Minibinder variants against a DUF3291 domain-containing protein

The target is a DUF3291 domain-containing protein from Pseudomonadota.

Target sequence: MKYHLAQLNIARFRLPQEHPDNKDFIDNLDRVNALAETQEGFVWRFTGEGNDAMDVQAFDDPNIASNMSLWTDLNALGAFVYRNKEHREIMRRRSSWFDKIDFYLVLWWVQAGHIPTLEEAKERLELLSKEGPTENAFTFKEPFPSPNESKVSPILDECA

Starting binder: PTNAEILRALRRLIGKKFKGELKNLPPEGLIEAAEEAKAKVTDEDAKELLDEVLDLLEEWKEDPSDEDILFGAFLVLRMAEEEQAAQ

Modelled complex:
């Protein structure tokens, strides 16, 4: 059975979301999200059009910005996140719009063909918060292989 | 050592820091190690990838609580190591 890596990141704007100071982030995020669609290993991203009401329902705070996407594996996601220059530039500037304690990320595996909802992603974030990293919800710090990769050869085993 | 061996040593050092093992090693120590690796590699593509790693490590130094940046440096090195081994 084939799996895809889901990622959700959320952050709370320091100022109200519609504040002019946030426009630069929103404009850059739209461009970088569109760039993600061209990357090797990209599967799907949450665009918000059909899910705007779900965003409000999944997170009670209108000042929460969320970004969710699916990737074929951790290397594909990591390459976009850490090597794409436009993505890195936005992340370098995130303190302009967010406090660092209001930024969260969770990763989990989904079966190929499954499209996660923001409510599903919220449950994974809560699981991560409650139990710490597990095969069901984790971070880059303690990644887990997909269920099809029954071998335990996580990236960090290469540290020894 | 080969370029791949140099990159692997740096990747392993960063991985230990990421796993929480090198608690007394400040961010400047990793940056120095990356600069030493850059001086040793003979391939310009490897030097460019180490510049990417250095940029990530400098960003991580400004906010060491953001450990996902440090893992990003680890991942970039792993990719560079694979590229060197394929040559």
């Amino acid at each position: 059975m084939k799996y895809h890596l889901a990622q959700l990141n959320i952050a709370r704007f320091r100022l109200p979301q519609e504040h002019p100071d946030n426009k630069d982030f929103i404009d850059n995020l739209d461009r970088v999200n569109a760039l993600a669609e061209t990357q090797e290993g990209f599967v799907w991203r949450f665009t918000g059009e059909g899910n705007d009401a779900m965003d409000v329902q999944a997170f009670d705070d209108p000042n929460i910005a969320s970004n969710m996407s699916l990737w074929t594996d951790l290397n594909a996601l990591g390459a976009f996140v850490y090597r794409n220059k436009e993505h890195r530039e936005i992340m370098r500037r995130r303190s302009s719009w967010f406090d660092k304690i209001d930024f969260y990320l969770v990763l989990w595996w989904v079966q190929a063909g499954h499209i996660p909802t923001l409510e599903e992603a919220k449950e994974r974030l809560e699981l991560l918060s409650k139990e710490g990293p597990t095969e069901n919800a984790f971070t880059f710090k303690e990644p887990f292989p997909s269920p099809n990769e029954s071998k335990v050869s996580p990236i960090l085993d290469e540290c020894a | 050592p080969t370029n791949a061996e140099i990159l692997r040593a740096l990747r392993r050092l960063i991985g230990k820091k990421f796993k929480g093992e090198l608690k007394n090693l400040p961010p400047e120590g990793l940056i120095e190690a990356a600069e030493e690796a850059k001086a040793k590699v003979t391939d310009e593509d490897a030097k460019e990838l180490l510049d990417e790693v250095l940029d990530l490590l400098e960003e991580w130094k400004e906010d060491p609580s953001d450990e996902d940046i440090l893992f990003g440096a680890f991942l970039v090195l792993r990719m560079a190591e694979e590229e060197q081994a394929a040559q």

All structures and binding outcomes here are computed predictions, and none has been measured.

Variant 1 puts large aromatics into the starting binder with R11Y in helix 1 and F71W, G72W and F74W in helix 4. Originally, R11 forms a salt bridge and a hydrogen bond with target E158, both phenylalanines rest on target I155 and L156, and G72 grazes target Y82. The variant ranks far worse and cannot be placed reliably on the target. Crowding and the lost charge pair are plausible causes, and the start remains the working design.

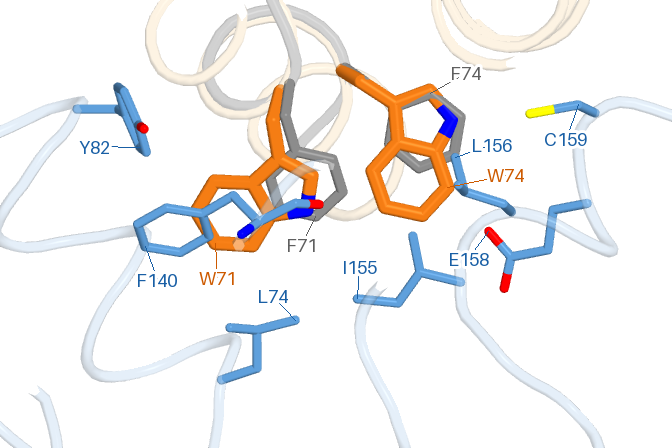
F71W and F74W laid onto the starting pose near target F140, I155 and L156, with old side chains gray, new ones orange and target residues blue. Here and below, any dashes link polar atoms that lie close in one sampled model; the text counts only contacts that most of the models share.

Variant 2 makes three swaps in helix 4: D68E, L75M and M79E. D68 has a backbone hydrogen bond with target Y82, L75 lies against target G78, and M79 covers target N75, G78 and A79. The modelled interface deteriorates, so the swaps are dropped. The pose is too uncertain to read, but a charge at binder position 79 may fit poorly against these small, neutral residues.

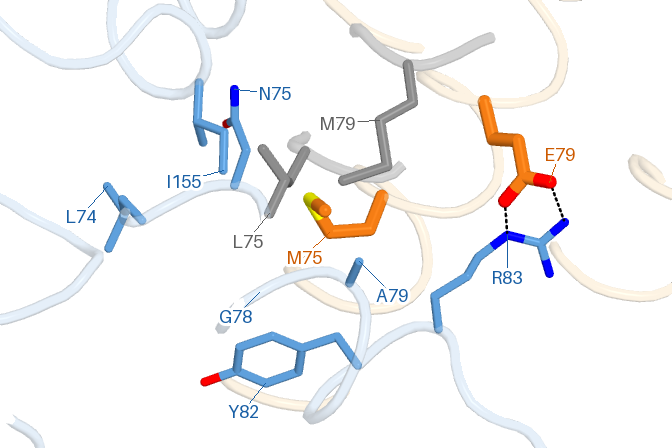
L75M and M79E beside target N75, G78 and A79.

Variant 3 carries only E52Q, at a helix 3 glutamate that pairs with target R83. The ranking is essentially unchanged, and E52 stays. Glutamine still leans on that arginine, which binder M79 now reaches too, suggesting that packing can stand in for this salt bridge.

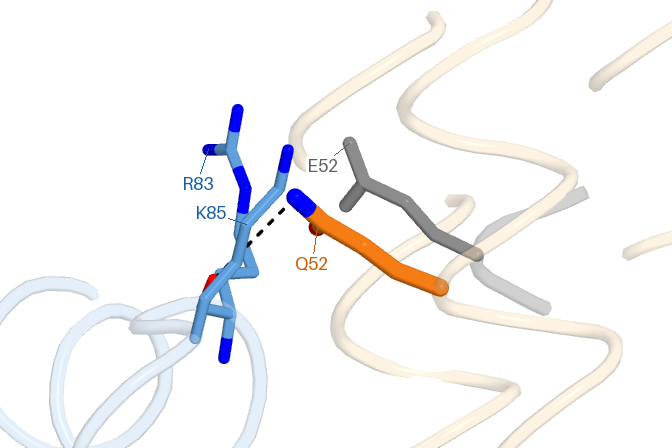
E52Q with target R83 and K85.

Variant 4 combines F18L in helix 1 with D68E and F74Y. F18 touches target K141 and L156, D68 bonds to target Y82, and F74 spans target I155, L156 and C159. The result is a predicted gain, and this becomes the working design. L18 and Y74 each retain only target L156, while E68 keeps the backbone bond and adds packing against target F140. Glutamate's extra reach may help, though D68E is never tested alone and also appears in the poorer variant 2.

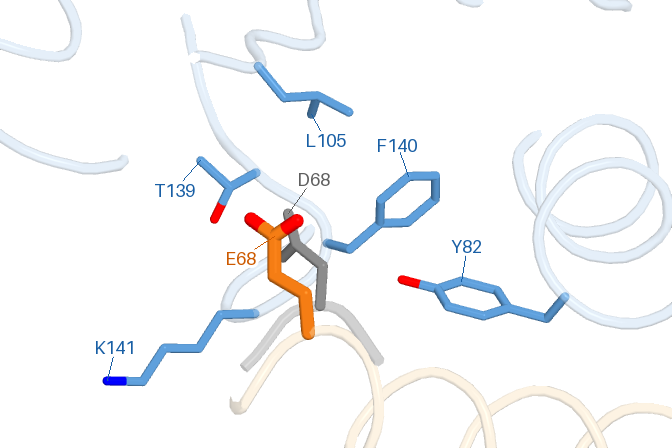
D68E among target Y82, T139, F140 and K141.

Variant 5, L49A, shortens a helix 3 residue that only brushes target R83. It ranks better and is carried forward. Alanine is just as peripheral, but binder D55 gains salt bridges to target R88 and R92, while binder E59 loses its bridge to the latter. The helix may settle differently, although the contacts at the swap itself do not explain the gain.

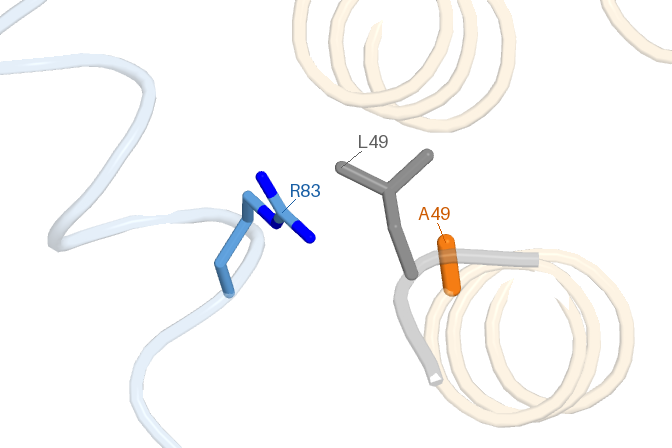
L49A near target R83.

Variant 6 changes helix 4 with E67Q, V76I and R78K. E67 pairs with target K141, V76 sits against target Y82 and R83, and R78 bonds to target N75 while touching target I155. A large predicted loss follows, and the swaps are set aside. Q67 gives up the salt bridge, I76 the tyrosine contact and K78 the hydrogen bond. These conservative swaps may add up to a substantial cost.

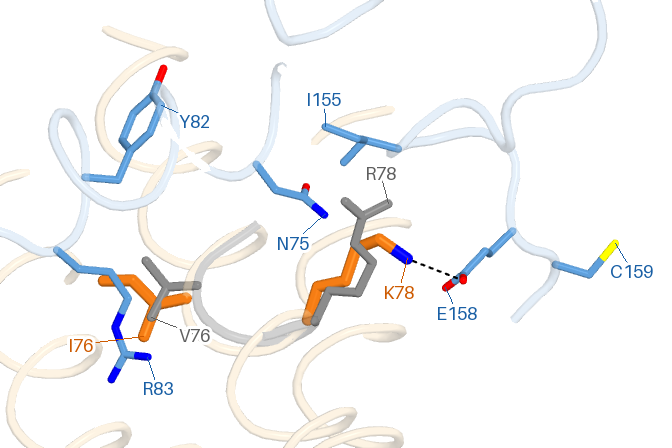
V76I and R78K with target N75, Y82, R83 and I155.

Variant 7 joins L56F in helix 3 to D63R and D66N in the following loop. L56 rests on target Y82 and R88, D63 pairs with target K100, and D66 hydrogen-bonds to target Y104. The combination is predicted to impair binding and is not kept. F56 loses target Y82, R63 only skims target S95, and N66 has no lasting partner. Removing both acids probably suits the loop less well to this basic part of the target.

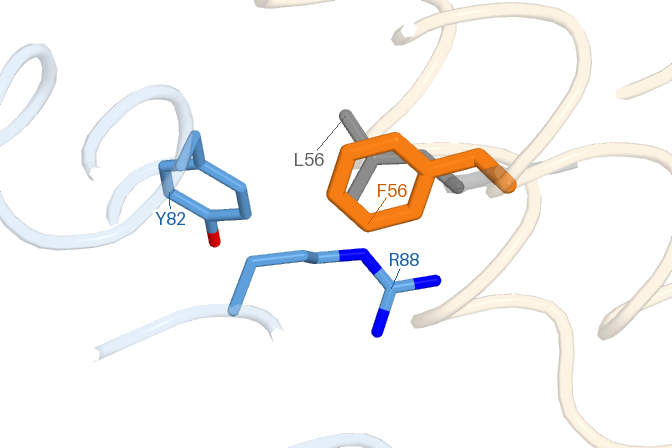
L56F beside target Y82 and R88.

Variant 8 trims side chains with D55S, D66A and M79A. D55 bridges target R88 and R92, D66 bonds to target Y104, and M79 contacts target N75, A79 and R83. It ranks far below the working design and yields no dependable pose. Removing polar contacts and packing together is probably too much, but no single swap can be blamed.

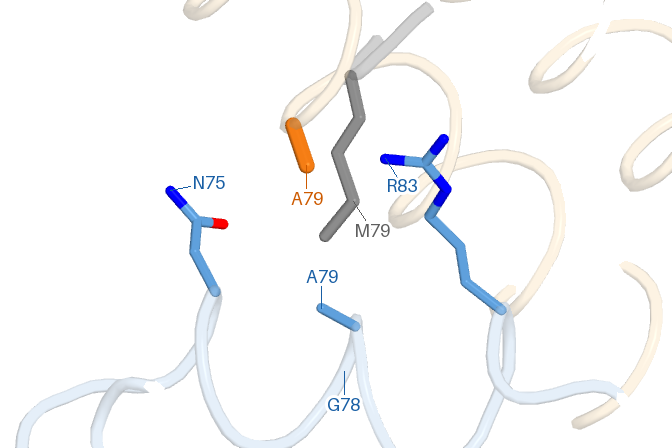
M79A with target N75, G78, A79 and R83.

Variant 9 brings K19I in helix 1 together with E52F, Y74Q and R78Y. K19 and Y74 both touch target L156, E52 pairs with target R83, and R78 meets target N75 and I155. The predicted loss is large, leaving the working design in place. With the binder's placement uncertain, contacts offer no explanation.

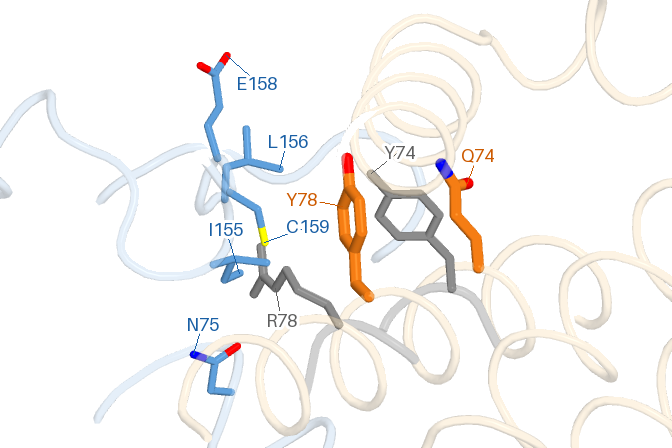
Y74Q and R78Y near target N75, I155, L156 and E158.

Variant 10 adds a single methyl group through G72A, where helix 4 passes lightly over target Y82. The modelled interface deteriorates sharply, so glycine stays. A72 now presses on the tyrosine, while binder L56 loses both target Y82 and R88. The methyl probably acts as a wedge, making a contact of its own while displacing neighbouring packing.

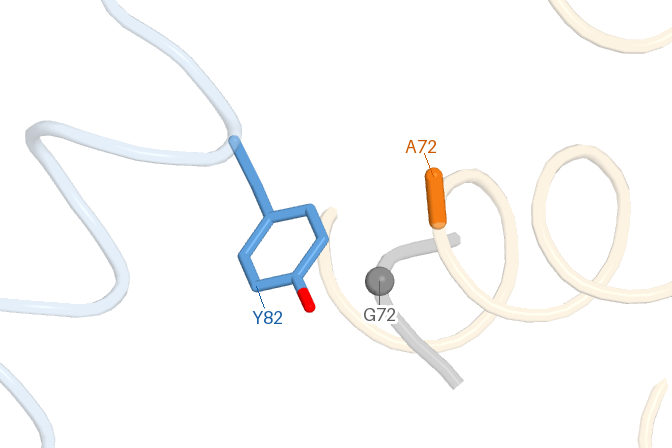
G72A beside target Y82.

Variant 11 comprises E52K, L56Y, E59F and Y74W. In helix 3, E52 pairs with target R83, L56 touches target Y82 and R88, and E59 bridges target R88 and R94, while Y74 in helix 4 meets target L156. It ranks far worse and is dropped, even though Y56 bonds to the backbone of target Y82 and W74 extends to target C159 and A160. Both glutamates' salt bridges disappear, and K52 lies against target R83 and R88. Charge repulsion and added bulk may outweigh the new contacts.

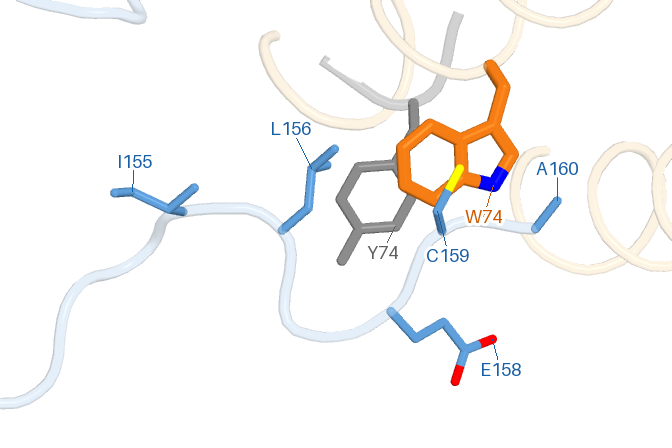
Y74W with target L156, C159 and A160.

Variant 12 makes E59I alone, replacing the glutamate that bridges target R88 and R94. The swap is predicted to improve binding and enters the working design. I59 nestles against target R88, M91 and R92, and binder D63 picks up a salt bridge to target R94. Methionine and the aliphatic stems of the arginines likely offer a hydrophobic seat within this charged patch.

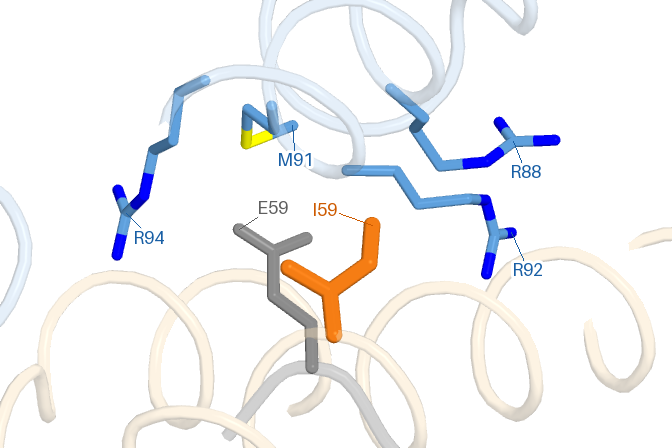
E59I among target R88, M91, R92 and R94.

Variant 13, D63W, replaces the loop aspartate that now pairs with target R94 and K100. Predicted binding holds about level, and D63 is retained. Tryptophan lies against the same two residues, so ring packing apparently compensates for the lost charge pairs.

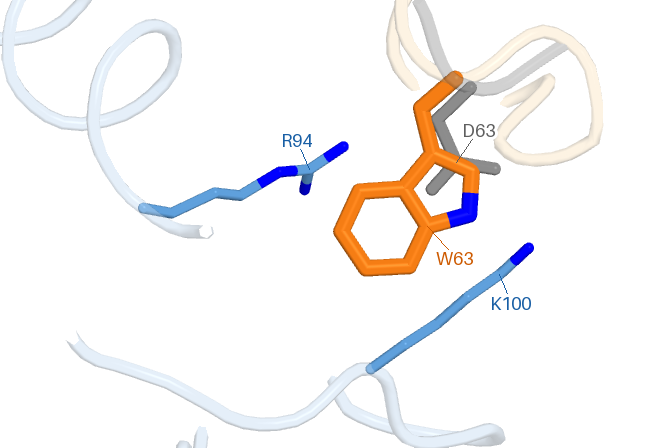
D63W with target R94 and K100.

Variant 14 contains K19S, L56P, A80G and E82V. K19 contacts target L156 and C159, and L56 contacts target Y82 and R88. In helix 4, A80 grazes target R83 and E82 has no consistent partner. The outcome is a large predicted loss, and none is kept. S19 disengages, P56 scarcely reaches target R88, and G80 and V82 make no stable contact. Proline and glycine may also destabilize their helices.

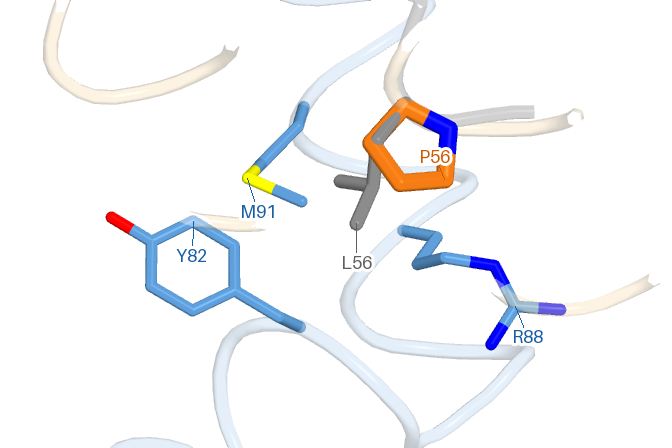
L56P near target Y82, R88 and M91.

Variant 15 applies L18V, D55R, F71A and R78L. L18 touches target L156, D55 bridges target R88 and R92, F71 covers target F140, K141, I155 and L156, and R78 meets target N75 and I155. The modelled interface improves, and all four swaps are carried forward. V18 shifts to target K141 and I155, A71 keeps target F140 and K141, and binder E68 gains packing on target F140, while R55 and L78 hardly engage. Smaller residues at 18 and 71 may let the target's loops settle closer, but the contacts explain the gain only partly.

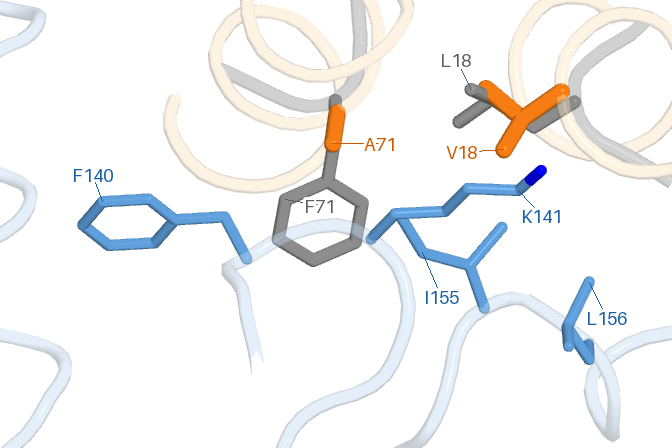
F71A and L18V with target F140, K141, I155 and L156.

Variant 16 introduces G72V at the glycine that still only brushes target Y82. It ranks far worse, has no reliable pose and is discarded. As with alanine, the likely reason is that a side chain has no room here.

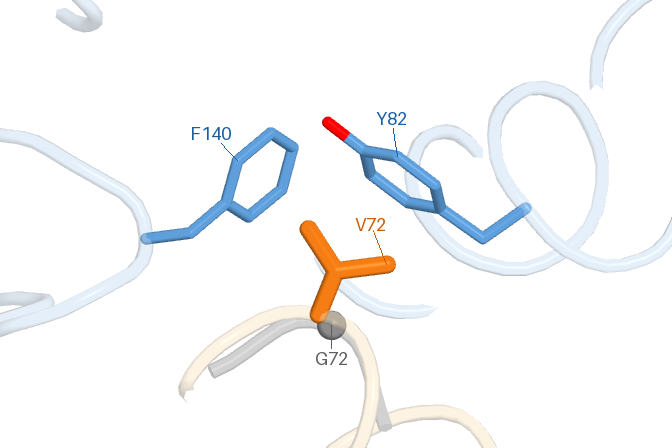
G72V beside target Y82 and F140.

The best design overall is variant 15, which ranks far better than the start and has a confidently predicted interface. Relative to the start, it carries F18V, L49A, D55R, E59I, D68E, F71A, F74Y and R78L.

Final binder: PTNAEILRALRRLIGKKVKGELKNLPPEGLIEAAEEAKAKVTDEDAKEALDEVLRLLEIWKEDPSDEEILAGAYLVLLMAEEEQAAQ

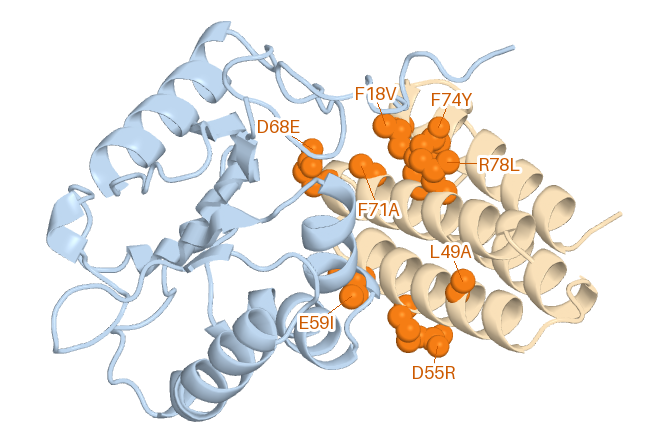
The final complex, with the target pale blue, the binder pale orange and side chains that differ from the start as orange spheres.

The predictions favor a binder that fits closely over target Y82, with glycine at position 72 and aliphatic L56 and V76 nearby. Single swaps also support isoleucine at 59, against target M91 and R92, and alanine at 49. Combined swaps give less direct support to small residues at 18 and 71, glutamate at 68 reaching the target loop from T139 to K141, and methionine at 79 over target N75 and A79. Binder R11, K19 and Y74 hold the target's tail from I155 to C159 through a salt bridge, packing and a hydrogen bond.

Around this core, the favored design sets acids against basic target residues: binder E52 and E83 face target R83, binder D63 and D66 face the target R94 and K100 patch, and binder E67 faces target K141. Packing can replace the charge at 52 or 63 individually, whereas the variants that remove two or more of these interface acids, or those at 55 and 59, all rank worse. The clearest thing to avoid is a side chain at binder position 72. On the weaker evidence of combinations, the predictions also disfavor aromatics or proline at 56, tryptophan at 74, and a charged or shortened residue at 79.